An antibody Fv against a DUF3887 domain protein

The target was a DUF3887 domain-containing protein from Methanolinea sp. SDB, and the sequence used may be one domain of it. Its binding site lay across several strands and their neighbouring loops and helices, mixing hydrophobic and aromatic side chains with charged ones.

Target sequence: MIAFADPVTDNLMQGFSENNYTLYSRDFSVQMREGLDESVFEENRAMILSKIGPYVSRGDPVVTESGEYLIVRYPGEFVQEKDVEIRVVFRKGDDSHQVYGLWFNSPKLRS

Starting heavy and light variable domains: VH: EVQLQESGPSLVKPSQTLSLTCSVTGDSITRNYWSWIRKFPGNKLEYMGYINYSGKTDYHPSLKSRISITRDTSKNQYYLQLNSVTTEDTATYYCASDTGDVWGAGTTVTVSS VL: DIVLTQSPATLSVTPGDSVSLSCRASQSVQLFLHWYQQKSHESPRLLIKYANSLESGIPSRFSGSGSGTDFTLSINSVETEDFGMYFCQQDLQLLQTFGGGTKLEIK

Structure prediction before any mutation:
């Protein structure tokens, strides 16, 4: 279990809930920040809210190793859909605990 | 070391149900996302669907009416069921970890009368 | 559905040539673009994760670049064991999609 993943995820989800890109992106790697800048965040947030509503909570994660990466998958609850996947990607041995990937997915999000 | 192995019939008649098993060793199927992928003649890959650590599934839209992915956690296996097959379902079927790190060797299924 | 379009469909090259394979996504996939190699009678082999992260055991002549919608796999000085199929794959969405593939073949 990666003890740092829960607080990092809770922080970025607080940024999502508050529409606060600075908070949302606090732990992003350089690559992540380049791909998910403030304008992309605002577009993604609007789409997520329109399809599944506000974030409520998360459950305990499942962790998988993939090469140099740790893939942390949380079951997320949103107002209009339970069991949304929140996937957060970290790199092994990165003591700064940067986020290298972030993904929200569910049946409603793909429609 | 995680290993996956497909098993099942190599020949299925049209209109029948194709049933395959993926046996997983070295990890628990309750700890990851597990997928089925197939490769058609002509080298096109199709992601068919997944089953996750809590038993929830989702499927490629083109298959939703006739596909089922299930599991048996006591045997550490997950399954593919594809109903009403046609010759267009002839393919090599792979089970894989959803991250793509580990694949089974694949099993070729021919649909023919 | 996110459509991945690979080009060219076939590359015929001589060992020692350097090549680039393209993958274009119909919408942004961020860094969630991965590259696989598949040789005849083998399962797909993961080469590169997250656009540019070389998997363990993959030769350094392989490299990846790009983000968002345009991605490139580069092979510097192709070796005879490199011939086969190359696929890009996105997993931004849980229902992943694969590109149509590029066949790398000997000229």
């Amino acid at each position: 279990m990666i003890a740092f993943a829960d607080p990092v995820t809770d922080n970025l989800m607080q940024g999502f809930s508050e529409n606060n890109y600075t908070l949302y992106s606090r732990d992003f790697s350089v690559q992540m920040r380049e791909g998910l800048d403030e304008s992309v965040f605002e577009e993604n947030r609007a789409m997520i809210l329109s399809k599944i509503g506000p974030y409520v909570s998360r459950g305990d994660p499942v962790v998988t190793e993939s090469g140099e990466y740790l893939i942390v998958r949380y079951p997320g609850e949103f107002v209009q859909e339970k069991d949304v996947e929140i996937r957060v990607v970290f790199r092994k041995g990165d003591d700064s605990h940067q986020v290298y990937g972030l993904w929200f997915n569910s049946p409603k999000l793909r429609s | 070391e995680v290993q996956l192995q497909e098993s099942g019939p190599s020949l299925v008649k049209p209109s029948q149900t194709l049933s395959l098993t993926c046996s997983v060793t070295g990890d628990s199927i309750t700890r990851n996302y597990w997928s089925w992928i197939r490769k058609f003649p002509g080298n096109k890959l199709e992601y068919m669907g997944y089953i996750n650590y809590s038993g929830k599934t989702d499927y490629h839209p083109s298959l939703k009416s006739r596909i089922s992915i299930t599991r048996d956690t006591s045997k550490n296996q997950y399954y593919l069921q594809l109903n009403s097959v046609t010759t267009e379902d002839t393919a090599t079927y792979y089970c894989a970890s959803d991250t793509g790190d580990v694949w089974g060797a694949g099993t070729t299924v021919t649909v023919s009368s | 559905d996110i459509v991945l379009t690979q080009s060219p469909a076939t590359l015929s090259v001589t060992p020692g040539d350097s090549v680039s394979l393209s993958c274009r996504a119909s919408q942004s996939v961020q860094l969630f673009l991965h590259w696989y190699q598949q040789k005849s009678h083998e399962s797909p082999r993961l080469l590169i994760k997250y656009a540019n992260s070389l998997e363990s055991g993959i030769p350094s002549r392989f490299s990846g670049s790009g983000s968002g919608t345009d991605f490139t796999l580069s092979i510097n000085s192709v070796e005879t064991e490199d011939f086969g199929m190359y696929f890009c794959q996105q997993d931004l969405q849980l229902l992943q999609t694969f590109g149509g593939g590029t066949k790398l073949e000997i000229k």

Numbering is sequential along each chain rather than by an antibody scheme. Binder residues are marked heavy or light, and all others belong to the target. Every structure and binding effect described here came from computation, not measurement.

At the outset, light F32 lay against V89, G101, L102 and W103, light Y50 against Y69 and V89, and light D91 formed a salt bridge with R87. Heavy Y33 met R73 and E85, and heavy Y53 rested on V62. Each round altered the best design so far, the parent sequence.

The first round made the substitutions light N52H and light L94N, and the predicted hold on the target was tighter. In CDR-L3, the leucine had packed against E85 and N105, whereas the asparagine hydrogen-bonded to N105 through both backbone and side chain. An amide plausibly suited this polar neighbour better. Light 52, in CDR-L2, made no steady contact in either form, though a contribution could not be excluded. Both substitutions were carried forward.

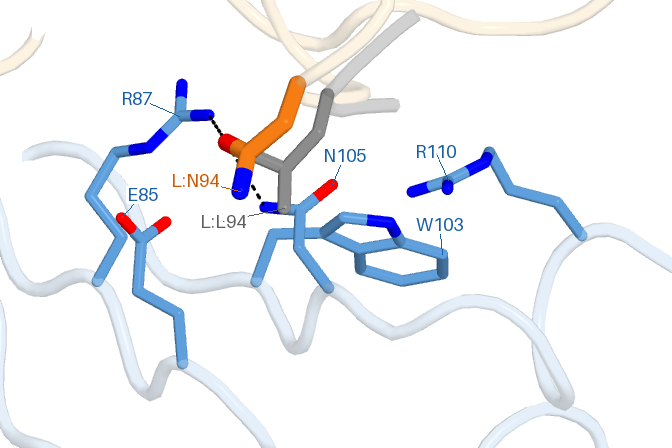
Light L94N near target E85, R87 and N105, with the old side chain gray, the new one orange and target residues blue. The close-ups each come from a single predicted structure, whose polar contacts are dashed; some don't hold up in repeat predictions, and the text doesn't count them.

Heavy Y53W with light L92F produced weaker predicted binding. The tryptophan, in CDR-H2, left V62 for R73 and P75. The phenylalanine still lay on W103 but lacked the leucine's backbone hydrogen bonds to R87 and N105, suggesting that extra bulk disturbed CDR-L3. The parent sequence was kept.

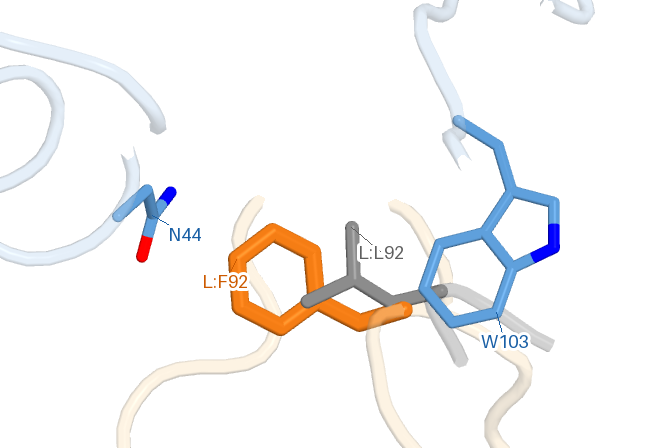
Light L92F near target N44 and W103, with the old binder laid onto the new pose.

When it came to light Q93I and light N94L, modelled binding got much worse. The isoleucine gained packing on W103, which the glutamine had only brushed, but the leucine gave up the hydrogen bonds to N105. Added hydrophobic surface was apparently a poor exchange for those bonds, and both were discarded.

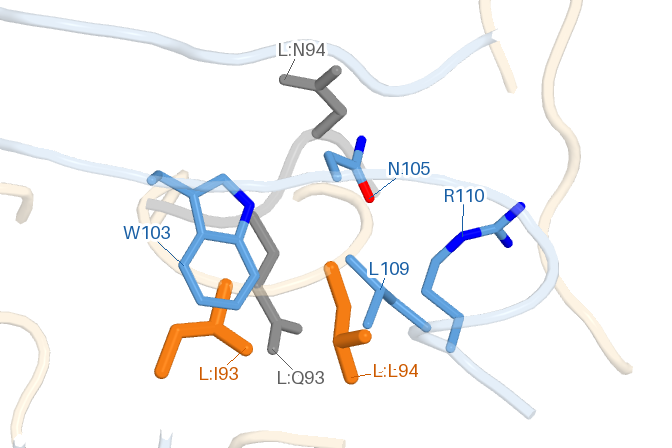
Light Q93I and N94L near target W103, N105 and R110, with the old binder laid onto the new pose.

With heavy Y53N and light Y50W in place, the binder was predicted to underperform the parent sequence. The asparagine still touched V62, and the tryptophan, in CDR-L2, covered Y69, I71 and V89 as the tyrosine had. The contacts offered no clear explanation, and the pair was dropped.

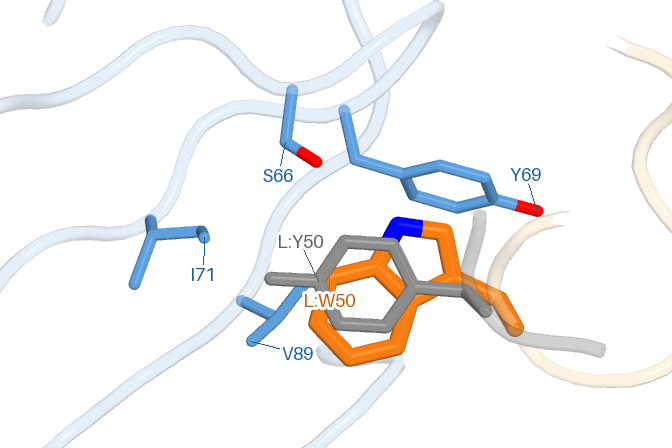
Light Y50W beside target Y69, I71 and V89.

The next substitutions were light S53T and light D91Y, and the computed hold was about as tight as before. The threonine added packing on E68 and a hydrogen bond to Y69. The tyrosine kept the backbone bond to R87, packed against that arginine and hydrogen-bonded to R73. These additions brought no evident benefit and were not adopted, but they suggested that light 91 did not need a negative charge.

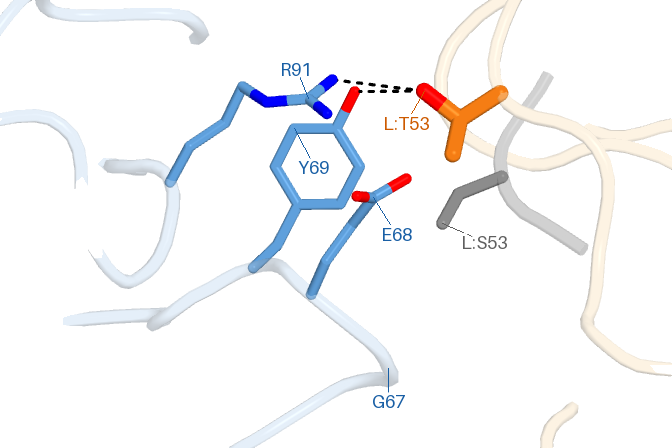
Light S53T beside target E68 and Y69.

What light S53E and light N94Y produced was weaker predicted binding. The glutamate formed a salt bridge with target R91 and bonded to the backbone of E68, but also sat near the like charge of that residue. The tyrosine traded the hydrogen bonds to N105 for one to R87. Either repulsion or the lost bonds could have been responsible, and neither substitution was retained.

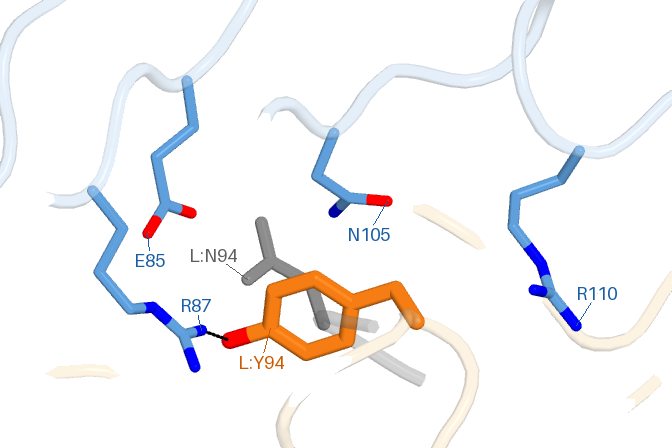
Light N94Y among target E85, R87, N105 and R110.

As for heavy Y33M and heavy D101Q, binding got worse in the model. Methionine in CDR-H1 lost the ring's packing on R73 and the hydroxyl's bond to E85. Glutamine in CDR-H3 reached S66 and the backbone of G67, which the aspartate had only grazed, while light K49 lost its own bond to S66. The cost could not be assigned to one substitution, and the parent sequence stood.

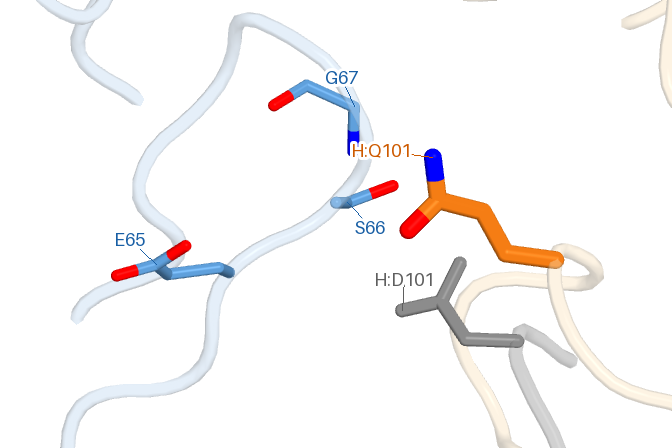
Heavy D101Q beside target E65, S66 and G67.

Carrying heavy T99K and light N94W, the binder fell short of the parent sequence in predicted binding. The lysine lost the threonine's packing on S66 in CDR-H3 and scarcely reached E65. The tryptophan lay against N105 and R110 without the asparagine's hydrogen bonds. The whole pose shifted, perhaps to accommodate the larger side chains, and the variant was set aside.

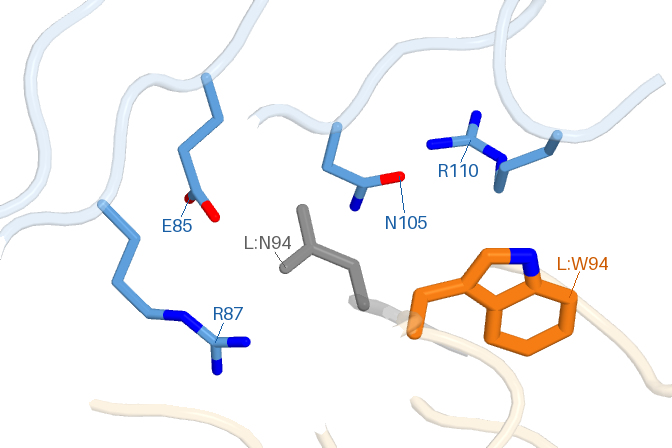
Light N94W near target R87, N105 and R110.

The following round introduced heavy K56G and light Q30F, and the predicted hold was far looser. In the parent sequence, the lysine in CDR-H2 had rested on D83 and the glutamine in CDR-L1 had hydrogen-bonded to the backbone of L102. Glycine has no side chain to pack, and a phenyl ring cannot replace an amide's bond. No reliable pose emerged, so these explanations remained tentative, and both substitutions were dropped.

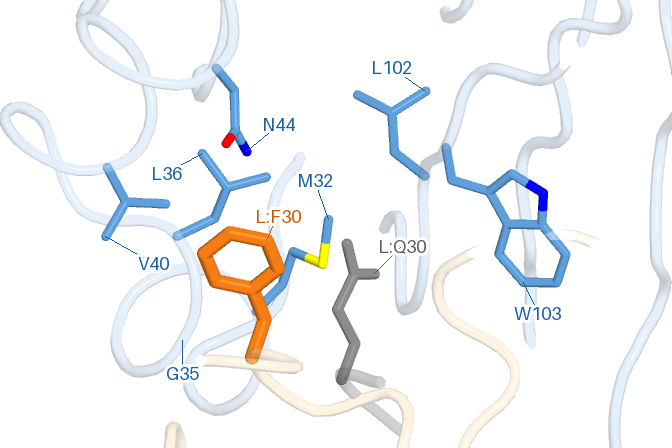
Light Q30F near target M32, L36, L102 and W103.

Heavy Y33N with light Y50F left predicted binding essentially unaltered. The asparagine largely withdrew from R73 and E85, so the tyrosine's contacts there seemed dispensable in this setting. The phenylalanine kept the packing on Y69, I71 and V89, implying that the ring mattered more than its hydroxyl. The parent sequence stayed as it was.

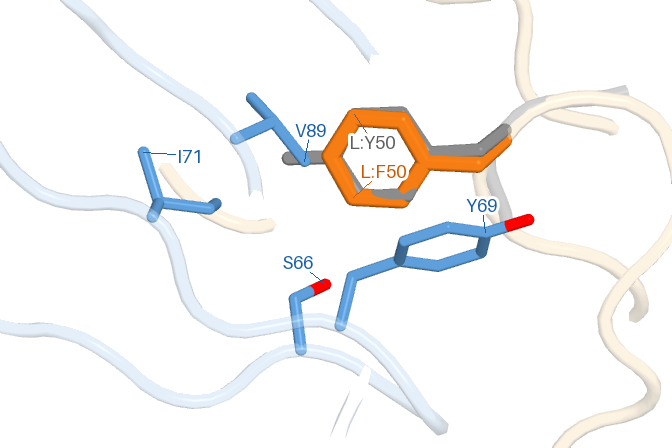
Light Y50F against target Y69, I71 and V89.

When it came to heavy D101A and light L92A, modelled binding got much better. Alanine at light 92 still touched W103, and its backbone bonded to R87 and W103 rather than R87 and N105. Nearby, light Q30 gained packing on W103 and light L31 on M32, as though the smaller residue let the light chain settle closer. Alanine at heavy 101 made little contact but removed a negative charge near E65, whose backbone now bonded to heavy N32. The gain came despite the loss of the heavy Y33 bond to E85 and the heavy D58 salt bridge to R110. Both substitutions were carried forward, their separate shares unknown.

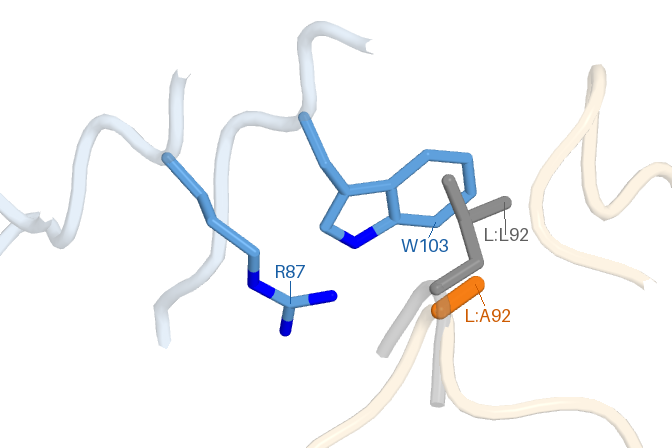
Light L92A beside target R87 and W103.

With light A92L and light N94L in place, the binder was predicted to underperform the new parent sequence. Leucine at light 94 actually made more contact with N105 than the asparagine now did, and heavy-chain salt bridges to D83 and R110 formed. However, light 92 lost its backbone bond to W103, and the recent contacts of light Q30, light L31 and heavy N32 vanished. This supported, without isolating, a benefit from alanine at light 92, and the reversions were discarded.

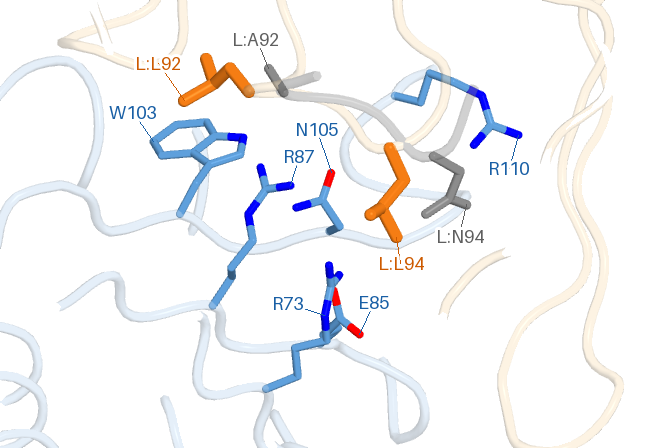
Light A92L and N94L near target R87, W103 and N105.

The next substitutions were heavy A101V and light E55P, and the computed hold was tighter. Valine packed on S66, which alanine had hardly reached. The proline, in CDR-L2, made little contact itself, but neighbouring light S56 gained a hydrogen bond to E68. Removing a glutamate near this acidic loop, or stiffening the binder's backbone, may have helped. Both entered the parent sequence.

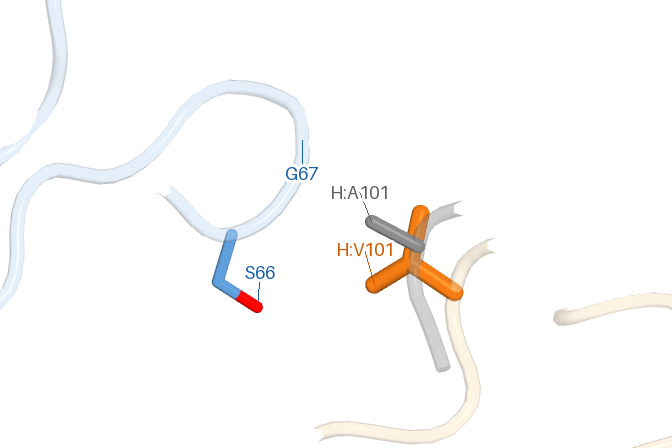
Heavy A101V beside target S66 and G67.

What heavy Y53N and light Y50F produced was far weaker predicted binding. The heavy tyrosine had covered V62 and T64, and the light one Y69 and V89, but the variant gave no dependable pose for comparison. Because light Y50F had been tolerated in an earlier background, suspicion fell more on losing the ring at heavy 53. Neither was kept.

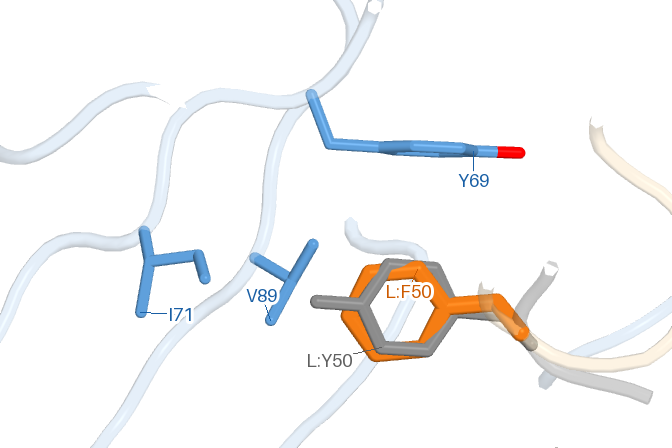
Light Y50F near target Y69, I71 and V89.

As for light F32L and light N94Q, binding got much worse in the model. The phenylalanine in CDR-L1 had spanned R87, V89, G101, L102 and W103, whereas leucine reached only W103. The glutamine kept a hydrogen bond to R87 and added one to R73, while heavy V101 and light S56 lost their contacts with S66 and E68. Losing the broad aromatic face was the likelier cause, and the parent sequence was retained.

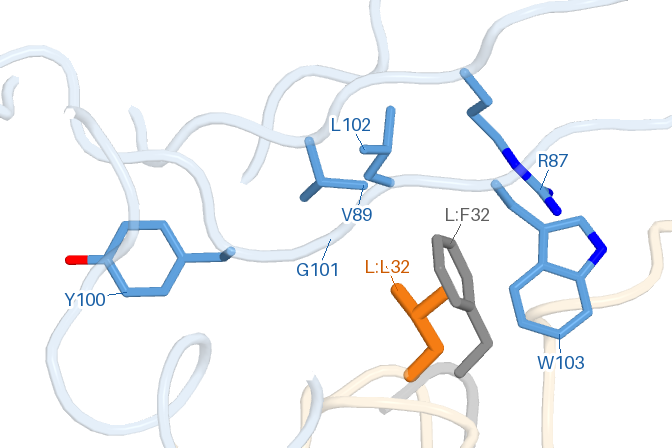
Light F32L near target R87, V89, G101, L102 and W103.

The best design overall therefore carried heavy D101V and light N52H, E55P, L92A and L94N. It had a confidently modelled interface and was predicted to bind far better than the starting design.

Final sequences: VH: EVQLQESGPSLVKPSQTLSLTCSVTGDSITRNYWSWIRKFPGNKLEYMGYINYSGKTDYHPSLKSRISITRDTSKNQYYLQLNSVTTEDTATYYCASDTGVVWGAGTTVTVSS VL: DIVLTQSPATLSVTPGDSVSLSCRASQSVQLFLHWYQQKSHESPRLLIKYAHSLPSGIPSRFSGSGSGTDFTLSINSVETEDFGMYFCQQDAQNLQTFGGGTKLEIK

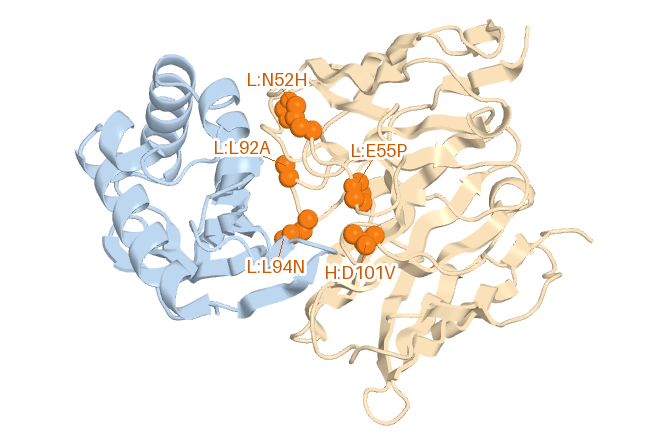
The whole final complex, with the target pale blue, the binder pale orange and side chains differing from the start as orange spheres.

Since substitutions came in pairs, the preferences at single positions remained inferences. The predictions favored an interface carried mainly by the light chain, with phenylalanine at light 32 over the V89 to W103 patch and a tyrosine-sized ring at light 50 against Y69 and V89. They favored glutamine at light 30 for the backbone of L102, a small residue at light 92 whose backbone could bond to R87 and W103, and a compact amide at light 94 near N105 and R87. On the heavy chain, they favored tyrosine at 53 over V62 and T64 and a small nonpolar residue at 101 against S66.

The predictions argued against bulky or hydrophobic replacements at light 92 to 94, against shrinking the rings at light 32 and heavy 53, and against acidic side chains facing the E65 to E68 stretch. Close fit and backbone hydrogen bonds appeared to count for more on this target than additional salt bridges.